# Tuning an antibody Fv against RecX

The target was the regulatory protein RecX from Cytophagales, or possibly one domain of it: MNKEALKKAANFCAYQERTHHEVKEKLMEVGVYGDDSEEIVVWLIENNYLNEERFAKVFAGSKFRQKHWGRLKIRQELKLRKLSEYCIKAGMAEINDEDYMDTLLKIIDKKAHSLKGENPMMLKQKLVRYALSKGFENDLVWQTVNEILKS

The starting binder was an antibody Fv with these heavy and light chains: VH: EVQLVESGGGLVKPGGSLRLSCAASGFTLNDYMMHWVRQTPEKRLEWVATIVAGVDITYFPDSVKGRFTISRDNAKNSLYLQMNSLRAEDTAVYYCARFPNGQYDFGGVYDSVWGQGTTVTVSS VL: DIVMTQTPLSLSVTPGQPASISCKSSQRLVGSVIDNPLNWYLQKPGQSPQLLIYYASNRASGVPDRFSGSGSGTDFTLKISRVEAEDVGVYYCMQTREGPVTFGGGTKVEIK

Predicted structure:
Amino acid sequence: MNKEALKKAANFCAYQERTHHEVKEKLMEVGVYGDDSEEIVVWLIENNYLNEERFAKVFAGSKFRQKHWGRLKIRQELKLRKLSEYCIKAGMAEINDEDYMDTLLKIIDKKAHSLKGENPMMLKQKLVRYALSKGFENDLVWQTVNEILKS
Amino acid sequence: EVQLVESGGGLVKPGGSLRLSCAASGFTLNDYMMHWVRQTPEKRLEWVATIVAGVDITYFPDSVKGRFTISRDNAKNSLYLQMNSLRAEDTAVYYCARFPNGQYDFGGVYDSVWGQGTTVTVSS
Amino acid sequence: DIVMTQTPLSLSVTPGQPASISCKSSQRLVGSVIDNPLNWYLQKPGQSPQLLIYYASNRASGVPDRFSGSGSGTDFTLKISRVEAEDVGVYYCMQTREGPVTFGGGTKVEIK
Repeated sequence: MNKEALKKAANFCAYQERTHHEVKEKLMEVGVYGDDSEEIVVWLIENNYLNEERFAKVFAGSKFRQKHWGRLKIRQELKLRKLSEYCIKAGMAEINDEDYMDTLLKIIDKKAHSLKGENPMMLKQKLVRYALSKGFENDLVWQTVNEILKS
Repeated sequence: EVQLVESGGGLVKPGGSLRLSCAASGFTLNDYMMHWVRQTPEKRLEWVATIVAGVDITYFPDSVKGRFTISRDNAKNSLYLQMNSLRAEDTAVYYCARFPNGQYDFGGVYDSVWGQGTTVTVSS
Repeated sequence: DIVMTQTPLSLSVTPGQPASISCKSSQRLVGSVIDNPLNWYLQKPGQSPQLLIYYASNRASGVPDRFSGSGSGTDFTLKISRVEAEDVGVYYCMQTREGPVTFGGGTKVEIK
């Protein structure tokens, strides 16, 4: 096993949760491929440097709490990173339904205040587009926008 | 209460050696990636060593590689920096530190802990 | 290595006035889990560095809300909305996207 490559990969994992794909790309940067790369990935998993379930939990929680991403966007991004459905399910469980709805209400309400003075039709359309772009479900978005605009 | 306390600094001649200690309390050192950082007389901060959580994998910048080693004693909850072949440019205040990072338990790594520092002077 | 460049090198500020410090990285500070692993520290006279802002924009525990961080990618800013006497010291940015960990050169803030 290439010890310099192992040290670089372990350091890479220690600074942030990583996917298997990311570690393999890091290893390619130092000329390690194929079976040699897989051997290092296995070592990292066995020694708790690398864990895709842990990655999914941190990713989902972090993106929801810090970026206010909705479930659709978080799930899409985890799929793009080639995580298993098991890991994605575990990650999505970090998002409490009450917190989810509170966040959706908050971001729409804040956006509505920044669009003060807009035509009512345009305001509604802009609020819906904004919340959908964050990855929130269509039905929840329309329900929340309609509720906010009644007051 | 979370605390780091450095010791072992002093005056040493060029080519000499010195061992710094860092005692941790309020948390288990081995659960965190730990660092040594030095502050030069010009007040620049320079990273000088890292030890990875739970294993004895270590990292150093080229400026100290081969001269410095970092180690951990889990029984004493203490971190060490062994400095050999010291040069005038190694003169600094040395801190042990824990940084914010993206580990799984990121709720406990939203903070940063630094000791008070220990002064190393390398002079003829 | 990722080079961190801070400007200005020093600020002299009238109490109650705003202050702004810039930090630029030589590479994008993109992460997969934590975006913008860029932290701000204040070192008050005679003290060790203390964390103000983590991950570009999050205030550390106990930090007054007059401190705010912003930015992404390569450009980051620390703002103090109303400078107080206790805010004097040297401010540093630091990246933890990858090793080696690197710091900005520091910005000294003092009261006029």

Numbering runs sequentially along each chain, not by an antibody scheme. Binder residues are marked heavy or light, and all others belong to RecX.

The site was mostly helical. Heavy Y59 lay against K7 and N11, and heavy M33 against A14 and Y15. The backbone of heavy G102, in CDR-H3, hydrogen-bonded to those of Y15 and E17. Light V33, in CDR-L1, sat between loop residues Q16 and E17 and helix residues F55 and V58.

All structures and binding effects here were computed by a prediction model, and none was measured in a laboratory. Each mutant was compared with the parent, the best design up to that point.

1. Heavy M to I at position 33, heavy G to Y at position 102 and light I to N at position 34 made a poorer predicted binder. The mutant could not be placed reliably on RecX. The old residues had all met the stretch from A14 to E17, so any of the changes could have been responsible.

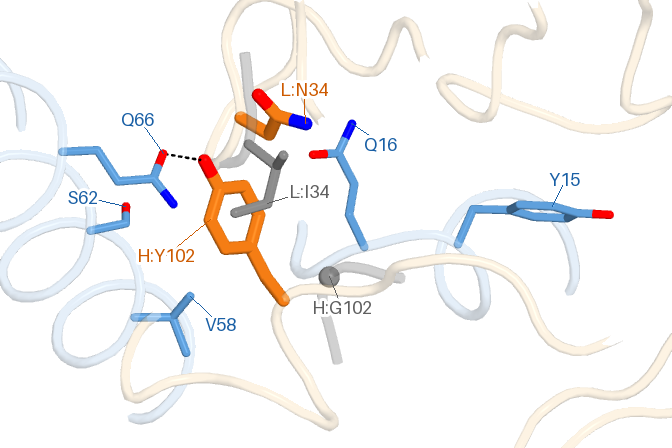
Heavy G to Y at position 102 and light I to N at position 34 near Y15 and Q16, with old side chains gray, new ones orange and target residues blue. Dashes in these pictures mark polar contacts in a single prediction; the description keeps to bonds found in a majority of the models.

2. Light G to W at position 99 caused a large predicted loss. This CDR-L3 glycine had only grazed N11 and Y15, and the mutant had no dependable pose. There was probably too little room for an indole ring, or the loop needed glycine's flexibility.

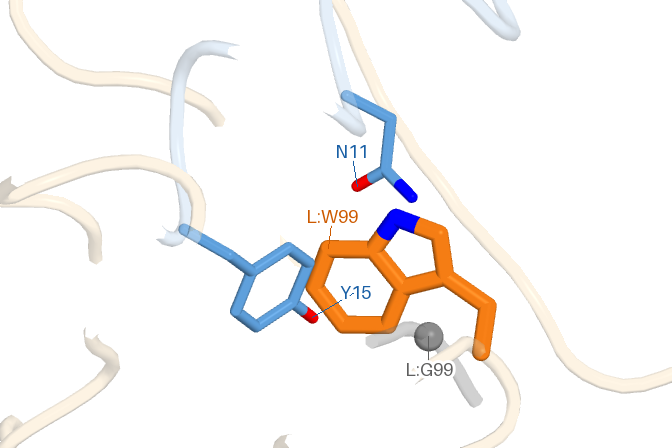
Light G to W at position 99 near N11 and Y15, with the mutant overlaid on the parent's pose.

3. Computed binding went down with heavy F to G at position 106, light I to G at position 34 and light R to Y at position 97. Of the three old residues, only light I34 had made firm contact, with Q16. Glycine would remove that packing, but the uncertain pose left the cause open.

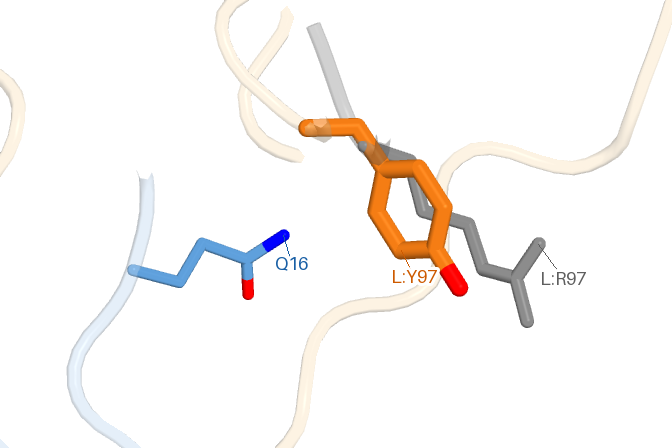
Light R to Y at position 97, shown with Q16.

4. Heavy Y to L at position 104 with light E to R at position 98 was strongly disfavored by the calculation. The tyrosine had rested on R54 and V58, while the glutamate had brushed Y15 and K26. No clear pose emerged, though losing the ring and putting a positive charge near a lysine were both plausible costs.

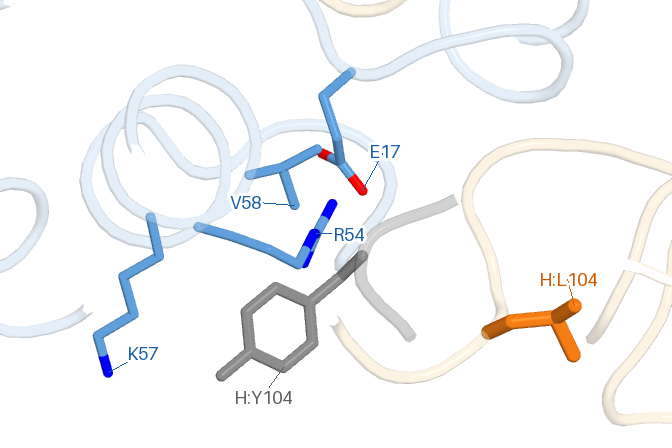
Heavy Y to L at position 104 near E17, R54 and V58, with the mutant overlaid on the parent's pose.

5. Heavy D to Y at position 105 gave a predicted gain, and this mutant became the parent. The CDR-H3 aspartate had made no consistent contact, whereas tyrosine hydrogen-bonded to N48 and lay against N48 and R54. Its longer reach and broad ring apparently outweighed the loss of packing between light S32 and F55.

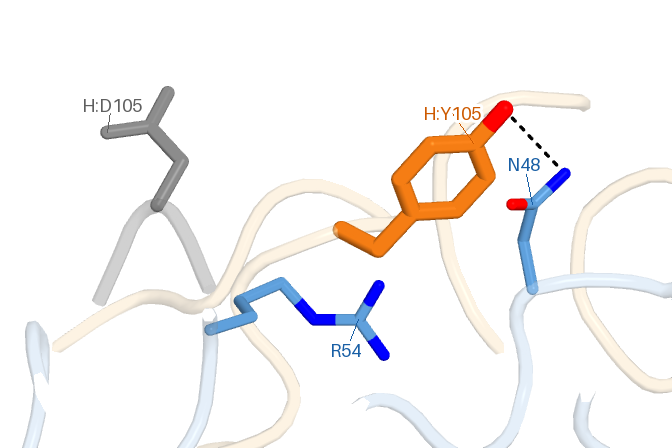
Heavy D to Y at position 105 beside N48 and R54, with the old binder overlaid on the new pose.

6. Heavy Y to H at position 59, heavy Y to F at position 110 and light V to L at position 33 came out ahead in the prediction, and all were carried forward. The histidine left K7 for A10, A14 and Y49, hydrogen-bonding to N11 and Y49. The phenylalanine just reached Q66. Leucine met the same five residues as valine (Q16, E17, F55, V58 and F59), perhaps more snugly, but this mutant alone could not assign credit.

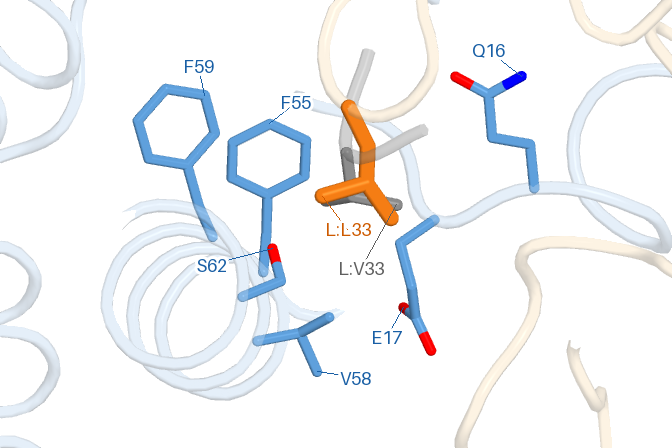
Light V to L at position 33 among Q16, E17, F55, V58 and F59.

7. Reverting light L to V at position 33 sent computed binding sharply down. Valine kept its packing with E17, F55 and V58 but lost that with Q16 and F59, along with a backbone hydrogen bond to K63. Made alone, this change suggested that leucine's extra carbon helped fill the largely hydrophobic pocket.

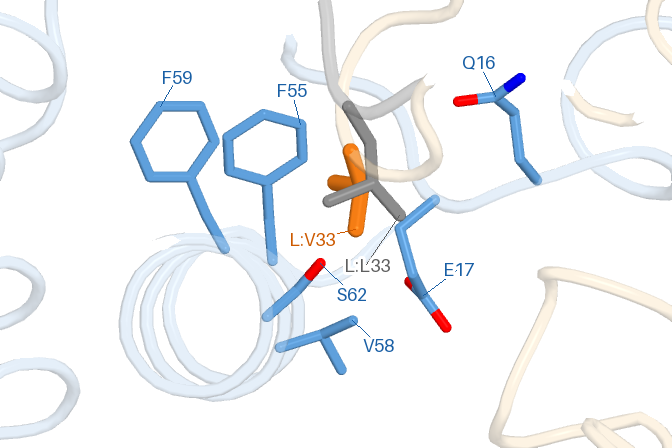
Light L to V at position 33 among Q16, E17, F55, V58 and F59.

8. Three light changes, G to Q at position 31, S to T at position 32 and L to I at position 33, produced a predicted loss. Glutamine added a hydrogen bond to Q16 and threonine kept one to E22, but isoleucine lost contact with E17. Side chains that branch close to the backbone may have suited this loop less well.

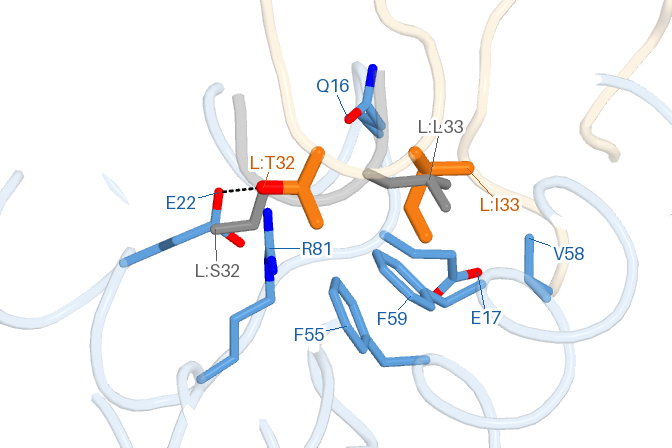
Light L to I at position 33 and S to T at position 32 near Q16, E22, F55 and R81.

9. Heavy Y to R at position 104, heavy Y to S at position 105 and light L to N at position 33 made a much poorer predicted binder. Both heavy positions lost their contacts, the pose shifted, and heavy G102 no longer paired with Y15 and E17. Asparagine stayed against F55 and F59, where a polar amide was probably a poor substitute for leucine.

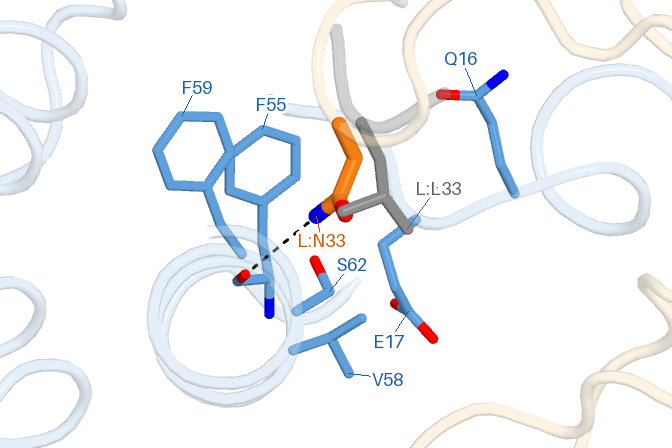
Light L to N at position 33 near E17, F55 and F59.

10. Heavy Q to L at position 103 came out behind in the prediction. Glutamine had hydrogen-bonded to the backbones of C13 and Y49. Leucine touched A14, Q16 and Y49, but its side chain could form no such bonds, a likely cost in this parent.

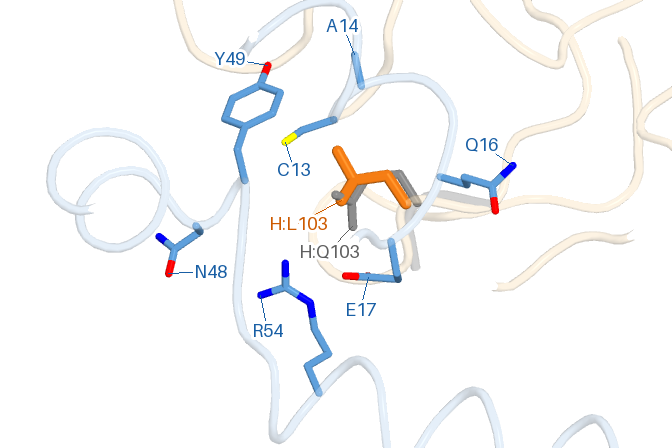
Heavy Q to L at position 103 near C13, A14, Q16 and Y49.

11. Computed binding fell steeply with heavy G to I at position 102 and light E to Q at position 98. No trustworthy pose was found. Isoleucine may have obstructed the close backbone pairing with Y15 and E17, while neutral glutamine could not keep the glutamate's salt bridge to K26.

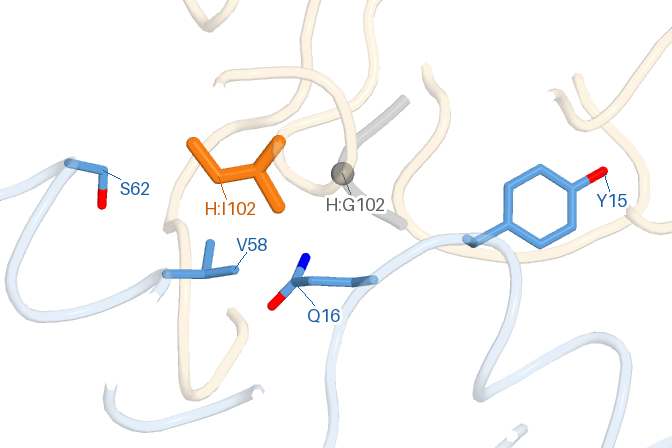
Heavy G to I at position 102 near Y15, Q16, V58 and S62.

12. Light S to E at position 32 was disfavored by the calculation. Glutamate gained a salt bridge to R81 and extra packing, but gave up serine's side-chain hydrogen bond to E22. Repulsion between the two neighboring acids may have outweighed the new contacts.

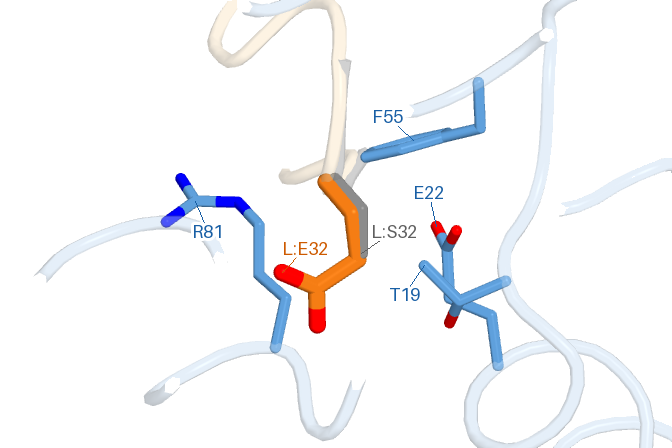
Light S to E at position 32 among T19, E22, F55 and R81.

13. Heavy N to Q at position 101, heavy Y to F at position 105 and light G to F at position 31 brought a large predicted loss. Heavy Q101 only skimmed Y15, where asparagine had packed. Yet heavy F105 kept the tyrosine's contacts and light F31 gained packing with F12 and E22, so the contacts did not explain so steep a drop.

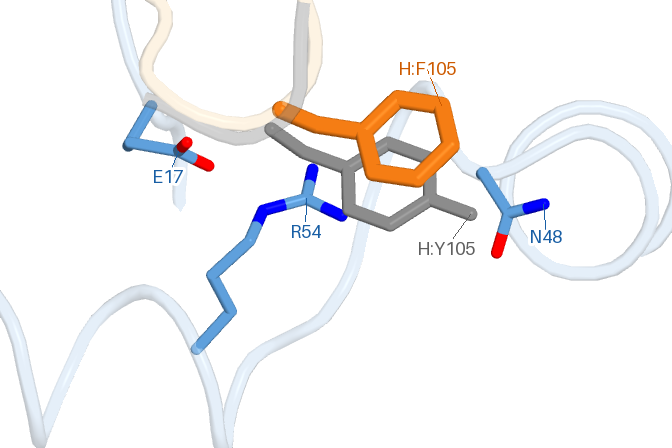
Heavy Y to F at position 105 beside E17, N48 and R54.

14. Heavy V to L at position 52 with heavy H to Y at position 59 made a far better predicted binder, which became the parent. In CDR-H2, leucine covered A10, A14 and Y49, where valine had lacked a stable contact. Tyrosine returned to K7 and N11, hydrogen-bonding to their backbones. The changes may have cooperated, since leucine occupied the patch that histidine vacated.

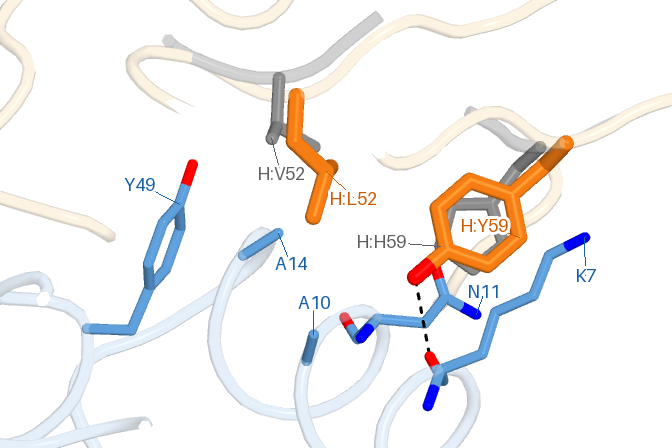
Heavy H to Y at position 59 and V to L at position 52 near K7, A10, N11, A14 and Y49, with the old binder overlaid on the new pose.

15. Heavy A to P at position 53 with heavy Q to L at position 103 left computed binding about level, and the parent stayed. Proline kept a backbone hydrogen bond to Y49 and added packing there. Leucine again traded hydrogen bonds for nonpolar contact, a cost that the proline or the altered parent may have offset.

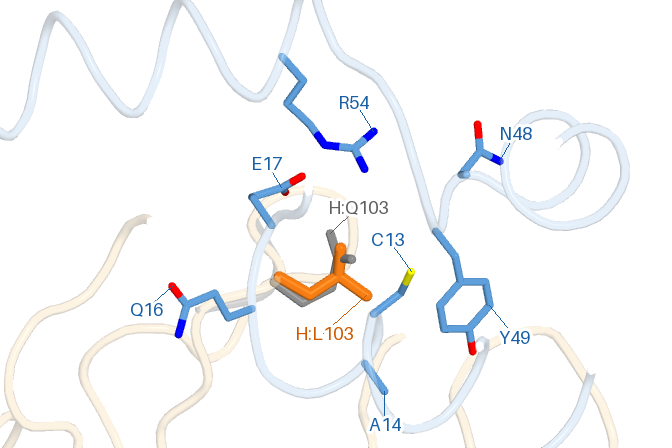
Heavy Q to L at position 103 near C13, A14, Y49 and R54.

The best design overall was mutant 14, a far better predicted binder than the start: VH: EVQLVESGGGLVKPGGSLRLSCAASGFTLNDYMMHWVRQTPEKRLEWVATILAGVDITYFPDSVKGRFTISRDNAKNSLYLQMNSLRAEDTAVYYCARFPNGQYYFGGVFDSVWGQGTTVTVSS VL: DIVMTQTPLSLSVTPGQPASISCKSSQRLVGSLIDNPLNWYLQKPGQSPQLLIYYASNRASGVPDRFSGSGSGTDFTLKISRVEAEDVGVYYCMQTREGPVTFGGGTKVEIK

It differed from the start in carrying heavy L52, heavy Y105, heavy F110 and light L33, and its interface was predicted with confidence. The effect of heavy F110 was never isolated.

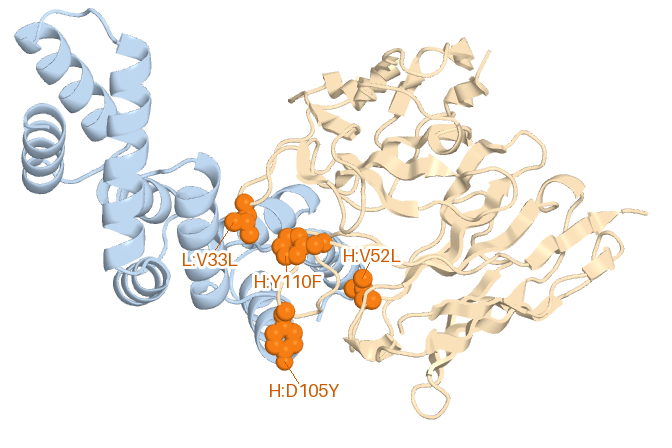
The final complex, with RecX pale blue, the binder pale orange and side chains that differ from the start as orange spheres.

The predictions favored a binder that held Y15, Q16 and E17 through backbone hydrogen bonds from CDR-H3 and CDR-L1, with packing on either side. That meant leucine at light 33 against F55, V58 and F59, and tyrosine at heavy 105 against N48 and R54. It also meant leucine at heavy 52 over A10, A14 and Y49, paired with tyrosine at heavy 59 beside K7 and N11. Neutral hydrogen-bonding side chains suited light 32 and heavy 103, although leucine was tolerated at the latter in one combination.

The calculation disfavored tryptophan in place of light G99, a shorter side chain at light 33 and an acid at light 32 beside E22. Less directly, since the evidence came from combined changes, it argued against adding bulk at heavy G102 or giving up the ring of heavy Y104, the packing of light I34 or the charge of light E98.